# Fitting a nanobody to a DUF4242 domain

A surface crowded with both positive and negative charges is an awkward thing to bind. Each charged group that a binder covers gives up water and needs a partner in return, yet a side chain that suits one neighbor may repel the next. That is the problem at this site on a DUF4242 domain-containing protein from a Gemmatimonadales bacterium, where arginines and glutamates surround a few hydrophobic residues.

Every structure and outcome here comes from a computer model, so treat them as plausible predictions that no experiment has checked.

The target sequence is: MADVILERSFDPPLTDELLTELTHRFSPCLDRNGVRWIRSHLSKDRRRLICHFQAPDAGALRSALRQARIEHERVWSSRILEP

The starting nanobody is: EVQLQASGGGFVQPGGSLRLSCAASGSTDLMNVVGWFRQAPGKEREFVSAIISRKGTASYYADSVKGRFTISRDNSKNTVYLQMNSLRAEDTATYYCAPYDGVSRYSKYDYWGQGTQVTVSS

The predicted pose of the binder on its target:
Amino acid sequence: MADVILERSFDPPLTDELLTELTHRFSPCLDRNGVRWIRSHLSKDRRRLICHFQAPDAGALRSALRQARIEHERVWSSRILEP
Amino acid sequence: EVQLQASGGGFVQPGGSLRLSCAASGSTDLMNVVGWFRQAPGKEREFVSAIISRKGTASYYADSVKGRFTISRDNSKNTVYLQMNSLRAEDTATYYCAPYDGVSRYSKYDYWGQGTQVTVSS
Repeated sequence: MADVILERSFDPPLTDELLTELTHRFSPCLDRNGVRWIRSHLSKDRRRLICHFQAPDAGALRSALRQARIEHERVWSSRILEP
Repeated sequence: EVQLQASGGGFVQPGGSLRLSCAASGSTDLMNVVGWFRQAPGKEREFVSAIISRKGTASYYADSVKGRFTISRDNSKNTVYLQMNSLRAEDTATYYCAPYDGVSRYSKYDYWGQGTQVTVSS
């Protein structure tokens, strides 16, 4: 399993209604690809979203995004660095 | 792979009206949040409008079409419409509908379908 980062930008800002609908659409695609959602950080202006997933690799997350028809700015594999 | 298909385009004089329809090629939850986009020759595809609620009550519009275009949903037919009024020459484009995800720019994924041509005679 790898730690994979998803970056998204929103204009107009991300509303709770859209977030709810996208989450409903994305969840089954995440499950099908063996991807587990760990946490996300939404900027206070609601324009930037950074999501952390655990997945077999970055390709698995990209497949889930494609199946859910969700675009991304960037997807990349990461290492966790602790203080 | 299911795609959303736009229809209802045509030739119209300035000031005229058209209604476009968006439907899926099969049963799908992708119709819950739908966006309309357009592309004129030599230009980038641009956002027009989106419906962002399963009940069809929340919508977004590009500034260039506010007050002239209305997006709506008929849940009994699982169809999204774009009513275009007061059409102008600059509205001439191929119109596409696609699952909307909060992005006003193009996807890396090619799921746009053929689109429907709207031509406003100048």

Residues are numbered sequentially along each chain, without an antibody numbering scheme. Each mutant is built on and compared with the current lead, initially the starting nanobody, and replacements are always in the binder.

1. How does Asp101Arg/Gly102Ile stack up against the current lead in predicted binding? Far behind it. Asp101, in the binder's CDR3 loop, forms a salt bridge with the target's Arg8 and a hydrogen bond to its Glu71 backbone. The mutant has no reliable placement. Setting arginine against arginine is a plausible cause, though adding bulk at 102 may also matter.

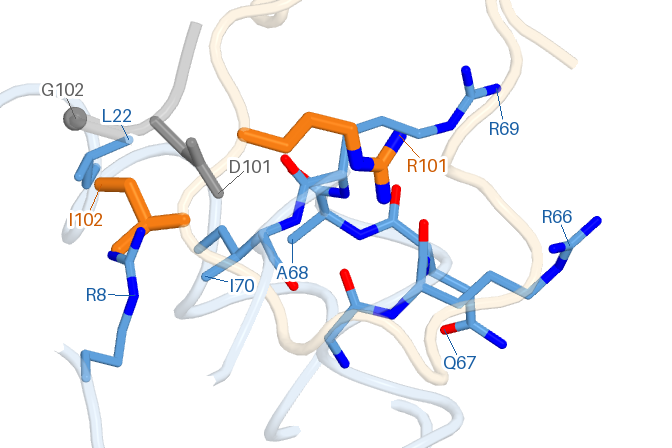
Asp101Arg/Gly102Ile laid onto the earlier pose near the target's Arg8 and Ile70, with old side chains gray, new ones orange and target residues blue. Only one of the repeated predictions is pictured each time, with dashes for its possible hydrogen bonds; the text follows the consensus of the predictions, so the two can differ.

2. Suppose we swap in Asp101Leu/Gly102Leu: would that be a predicted upgrade? No, a downgrade. Leu101 keeps a backbone hydrogen bond to the target's Arg8 and meets its Leu22, but cannot form the salt bridge. Leu102 rests against the target's Arg69. The pose shifts, and the binder's Val2 and Pro99 lose their hold on that arginine.

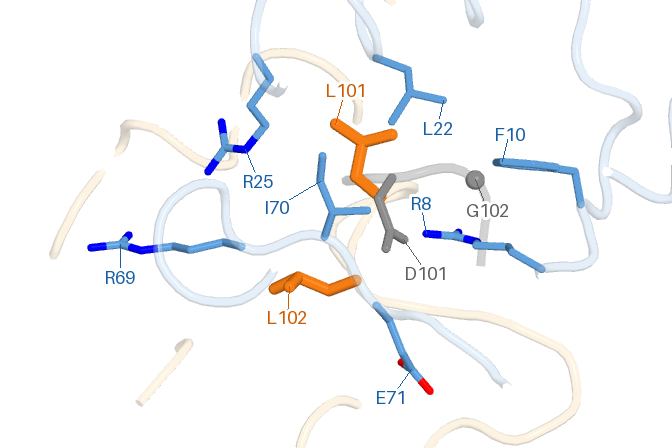
Asp101Leu/Gly102Leu with the target's Arg8, Leu22 and Arg69.

3. In what direction, if any, does Ser104Thr move predicted binding? Upward. The CDR3 serine only grazes the target's Asp11, whereas threonine hydrogen-bonds to that residue's backbone. The binder's Lys108 also gains a salt bridge with the target's Glu73. Threonine's extra methyl may steady the loop while preserving a hydroxyl. This mutant becomes the current lead.

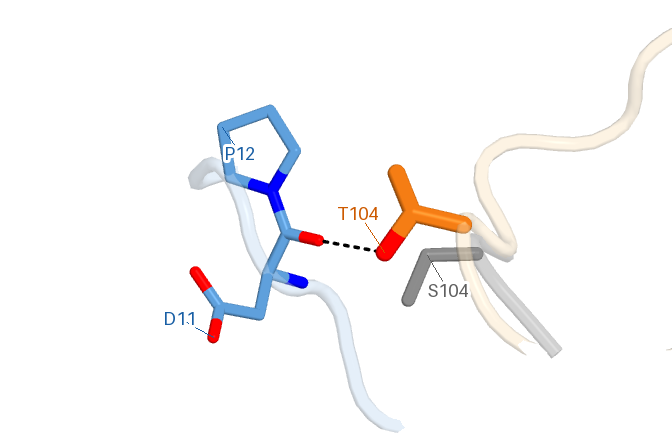
Ser104Thr beside the target's Asp11 and Pro12.

4. Is Ser107Arg expected to be good or bad for binding? Neither. In the current lead, this CDR3 serine has no lasting contact with the target. Arginine reaches the target's Glu71 without forming a salt bridge, while the binder's Lys108 loses its bridge to Glu73. The gain and loss may cancel, and the lead stands.

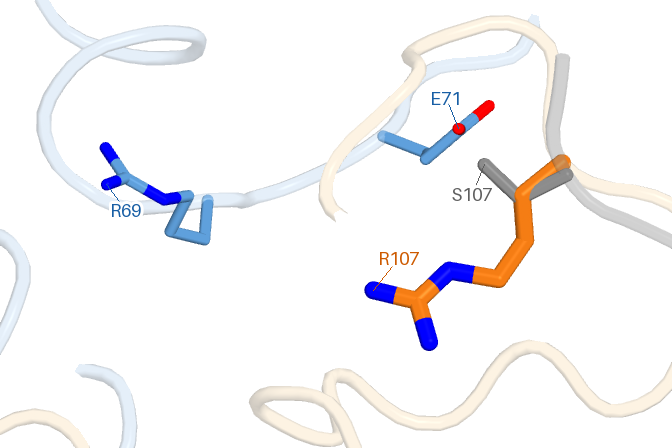
Ser107Arg near the target's Arg69 and Glu71.

5. Does Ile52Val/Gly56Arg/Tyr100Phe leave modelled binding better or worse? Neither; it looks about equal. In CDR2, Val52 keeps isoleucine's contact with the target's Leu18 and adds Glu17 and Glu21, while Arg56 merely brushes Glu17. Phe100 preserves the backbone hydrogen bond to the target's Arg25, suggesting that tyrosine's hydroxyl is dispensable. The current lead stays.

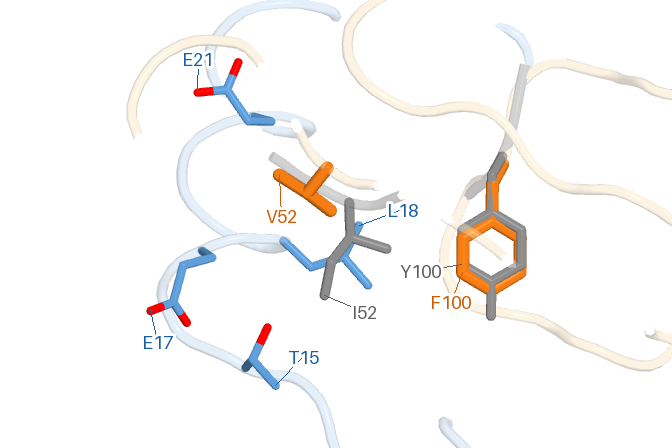
Ile52Val and Tyr100Phe with the target's Glu17, Leu18 and Glu21.

6. Where does the model put Val33Ser/Lys108Ser relative to the current lead? Behind it. Ser33, in CDR1, still touches the target's Glu21 and adds a hydrogen bond to its Arg25. But Ser108 gives up the salt bridge with the target's Glu73, and the binder's Thr104 loses its hydrogen bond. Either replacement could be responsible.

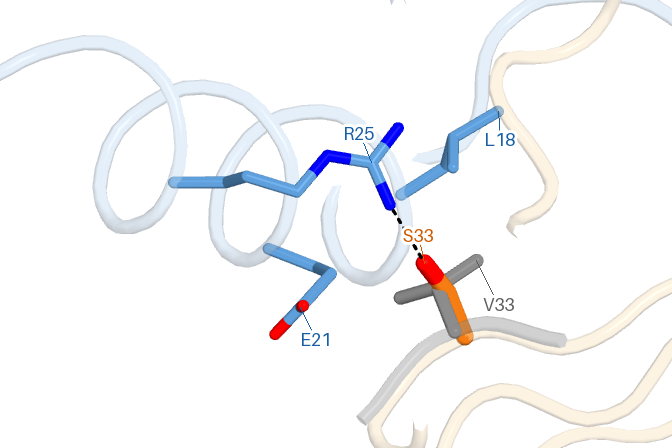
Val33Ser near the target's Leu18, Glu21 and Arg25.

7. Would Arg54Tyr be an upgrade for predicted binding? No, a large downgrade. Arg54 in CDR2 lies along the target's Glu21, making both a salt bridge and a backbone hydrogen bond. Tyrosine loses these and settles against the target's Thr20. As this is a lone replacement, it argues that the charge pair matters.

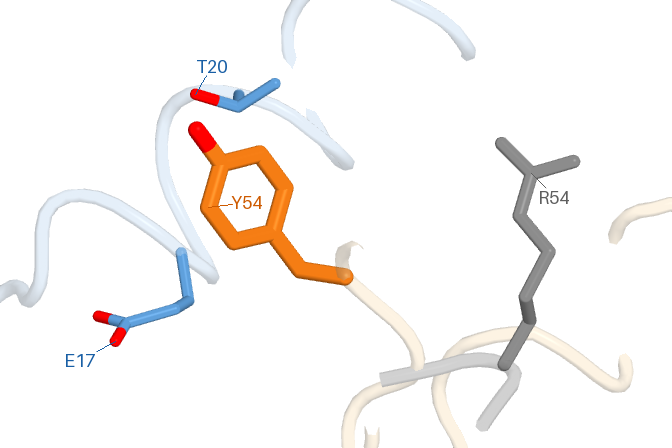
Arg54Tyr near the target's Glu17 and Thr20, with the old binder laid onto the new pose.

8. Which way, if any, does Ile52Val/Tyr100Asp push predicted binding? Sharply downward. The model finds no dependable pose. Val52 was tolerated in mutant 5, alongside phenylalanine at 100, so suspicion falls on Asp100. It removes a ring and puts a charge near the target's hydrophobic Leu18.

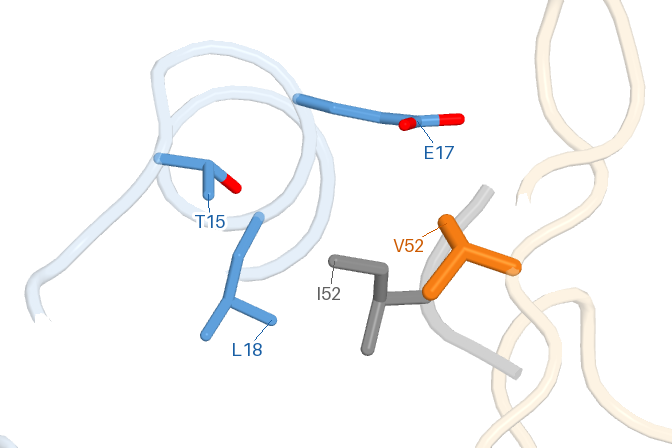
Ile52Val near the target's Thr15, Glu17 and Leu18.

9. Good or bad for modelled binding: Leu30Ile/Tyr109Asn? Bad. Leu30 in CDR1 touches the target's Arg25 and Arg69, but isoleucine keeps only Arg69. Tyr109 in CDR3 hydrogen-bonds to the target's backbone at His72 and Glu73, while asparagine makes no stable contact. The binder's Glu1 also lets go of Arg69, so the blame is hard to assign.

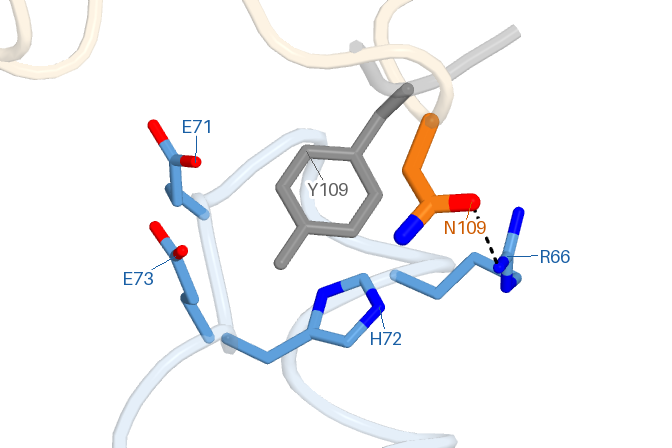
Tyr109Asn with the target's Glu71, His72 and Glu73.

10. Is the binder predicted to do better or worse with Ala58Asn/Asp101Glu? Much worse. Asn58 in CDR2 gains a hydrogen bond to the target's Glu17. Glu101 keeps the salt bridge with the target's Arg8 but loses the hydrogen bond to its Glu71 backbone, and the binder's Thr104 loses its bond too. The longer acid may fit poorly, though this pair cannot isolate that.

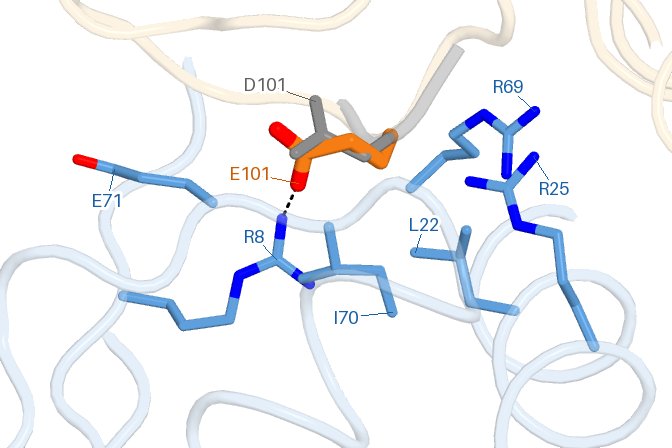
Asp101Glu among the target's Arg8, Ile70 and Glu71.

11. How does Asp101Asn/Gly102Ile compare with the current lead in predicted binding? It falls far behind, with no trustworthy pose. Asparagine has aspartate's shape but lacks the charge that pairs with the target's Arg8. Isoleucine may also crowd a spot where glycine skims the target's Phe10 and Leu18.

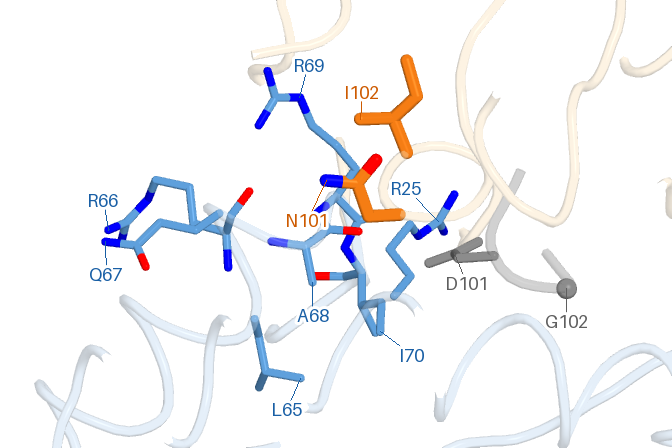
Asp101Asn/Gly102Ile laid onto the earlier pose near the target's Arg25, Arg69 and Ile70.

12. Suppose we try Ala58Ile: does the model see an upgrade? No, more of a wash. Alanine only just reaches the target's Glu17, and isoleucine sits more fully against it. A hydrocarbon offers nothing to a carboxylate, which may explain why the extra contact earns no new lead.

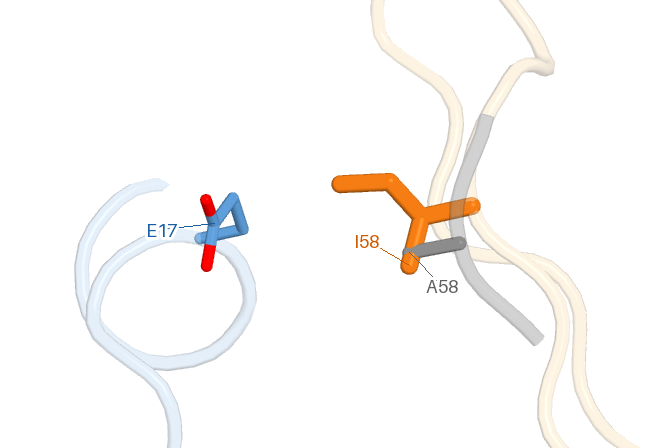
Ala58Ile beside the target's Glu17.

13. In what direction, if any, does Pro99Asp/Gly102Ile take predicted binding? Steeply downward. Pro99 in CDR3 rests against the target's Arg69. Aspartate might seem a natural partner there, but the mutant cannot be placed with confidence. Losing proline's rigidity could hurt, as could Ile102, which every mutant so far containing it shares with a similar outcome.

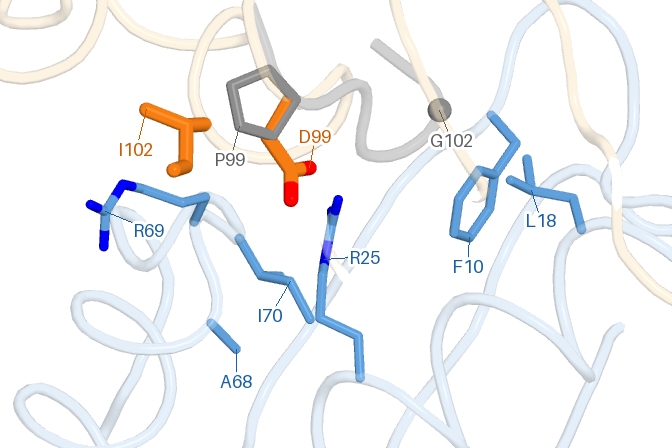
Pro99Asp/Gly102Ile laid onto the earlier pose near the target's Phe10, Leu18 and Arg69.

14. Is Asp29Ala/Ser53Thr/Asp101His good or bad for predicted binding? Very bad, and again no convincing pose emerges. The binder's Asp29 and Ser53 have only glancing contacts, with the target's His24 and Glu21 respectively. Removing the well-connected Asp101 is the likelier cause, since histidine offers the target's Arg8 no negative charge.

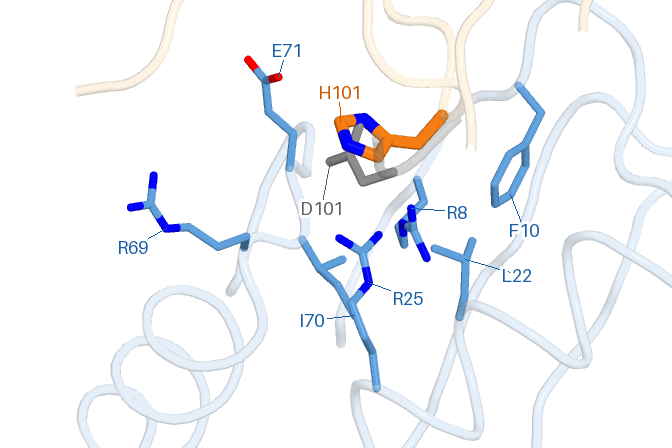
Asp101His with the target's Arg8, Ile70 and Glu71.

15. Does Ala58Val/Val103Gly leave predicted binding better or worse? Better. Val58, like alanine, scarcely meets the target's Glu17. Gly103 gives up valine's contact with the target's Glu71 and lies lightly along its Arg8-to-Phe10 strand. The binder's Arg105 and Asp110 gain salt bridges to the target's Glu73 and Arg66, although Lys108's bridge and Thr104's hydrogen bond disappear. Glycine may let CDR3 resettle. Both replacements join the current lead.

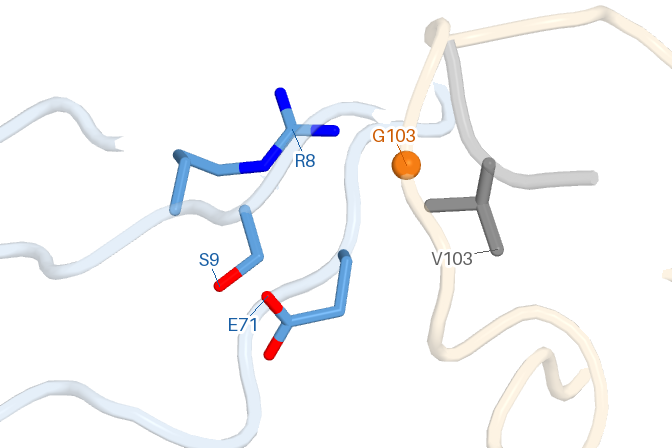
Val103Gly near the target's Arg8, Ser9 and Glu71.

16. How does Gly103Arg/Arg105Trp/Tyr111Ser stack up in predicted binding? Far behind the current lead. Arg103 brings a positive charge close to the target's Arg8, and Trp105 forfeits the salt bridge with its Glu73. Ser111 loses tyrosine's contact and hydrogen bond with the target's Arg69. Any of these CDR3 changes could contribute.

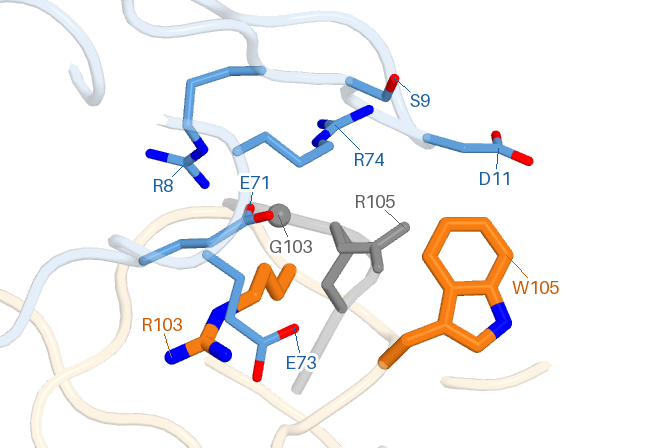
Gly103Arg and Arg105Trp with the target's Arg8, Glu71 and Glu73.

17. Would Asp101Leu on its own be a predicted upgrade? No, a severe downgrade. Leucine again touches the target's Leu22, but the salt bridge to Arg8 and the hydrogen bond to the Glu71 backbone vanish. The binder's Glu1 and Val2 also release the target's Arg69. With nothing else replaced, this is the clearest evidence that hydrophobic contact cannot stand in for the aspartate.

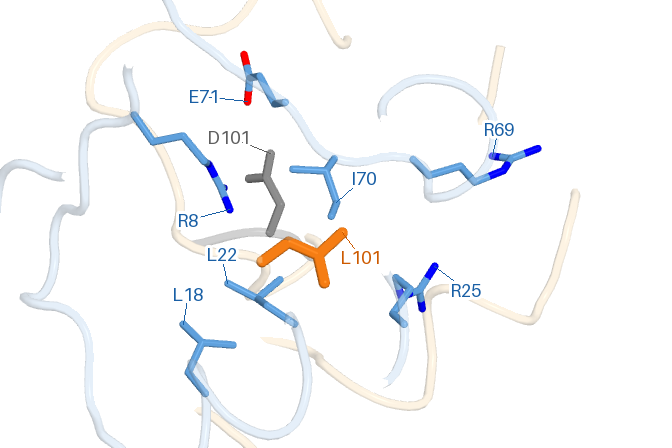
Asp101Leu among the target's Arg8, Leu22 and Glu71.

18. Which way, if any, does Arg105Gln/Ser107Arg/Tyr109Gln move modelled binding? Upward. Arg105 pairs with the target's Glu73 but sits close to its positive Arg74. Neutral Gln105 avoids that conflict and hydrogen-bonds through its backbone to the target's Glu71. Neither Arg107 nor Gln109 holds a steady contact, while the binder's Thr104 gains contact with the target's Ser9. Relieved repulsion may help, but the credit is shared, and all three enter the current lead.

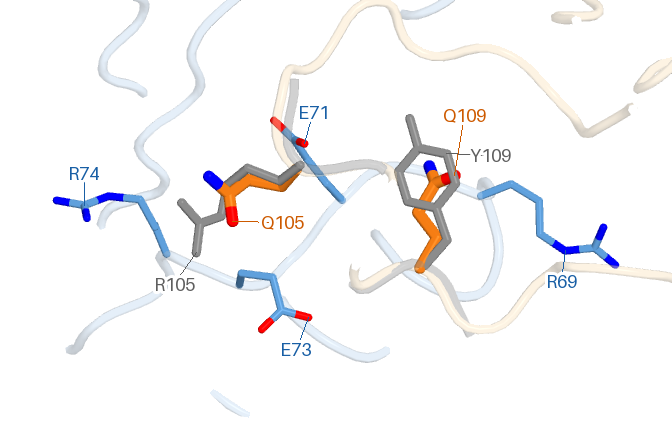
Arg105Gln and Tyr109Gln near the target's Glu71, Glu73 and Arg74.

19. Good or bad for predicted binding: Thr104Tyr/Gln105Asn? Bad. Thr104 lies along the target's Ser9, Phe10 and Asp11, with a backbone-to-backbone hydrogen bond to Ser9. Tyrosine loses that bond and the Phe10 contact, while the shorter Asn105 hardly reaches the target's Glu71. Both appear to loosen the loop's fit, and the current lead stays.

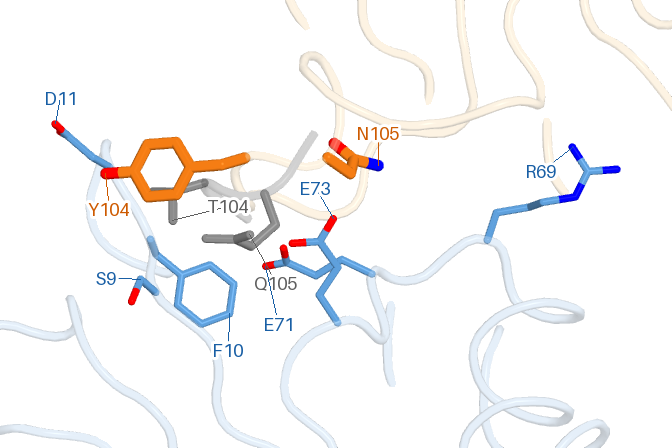
Thr104Tyr/Gln105Asn with the target's Ser9, Asp11 and Glu71.

The best design overall is mutant 18, which carries Ala58Val/Val103Gly/Ser104Thr/Arg105Gln/Ser107Arg/Tyr109Gln. It has a confidently modelled interface and is predicted to bind far better than the starting nanobody.

Its sequence is: EVQLQASGGGFVQPGGSLRLSCAASGSTDLMNVVGWFRQAPGKEREFVSAIISRKGTVSYYADSVKGRFTISRDNSKNTVYLQMNSLRAEDTATYYCAPYDGGTQYRKQDYWGQGTQVTVSS

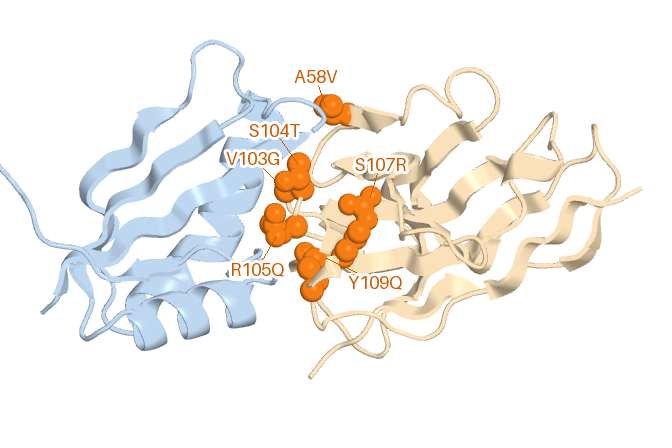
The whole final complex, with the target pale blue, the binder pale orange and side chains that differ from the start as orange spheres.

So what does this target want? Above all, the predictions favor well-placed charge pairs: binder Asp101 against the target's Arg8, and binder Arg54 against its Glu21. Around these, the binder's Glu1, Val2, Leu30, Pro99 and Tyr111 surround the target's Arg69, and Asp110 pairs with its Arg66. The target's Leu18 appears to suit an aliphatic side chain at binder position 52 and an aromatic ring at 100.

Along the target's Arg8-to-Asp11 strand, the predictions favor a compact CDR3, with threonine at 104 and probably glycines at 102 and 103. Neutral glutamine at 105 suits the mixed charges near the target's Glu71, although only threonine's benefit was isolated. Binder positions 58 and 107 look more forgiving.

The predictions advise against replacing Asp101, even with a close relative, or trading away Arg54's charge. They also disfavor positive charge beside the target's Arg8, an acid at binder position 100, and bulky side chains at 102 to 104.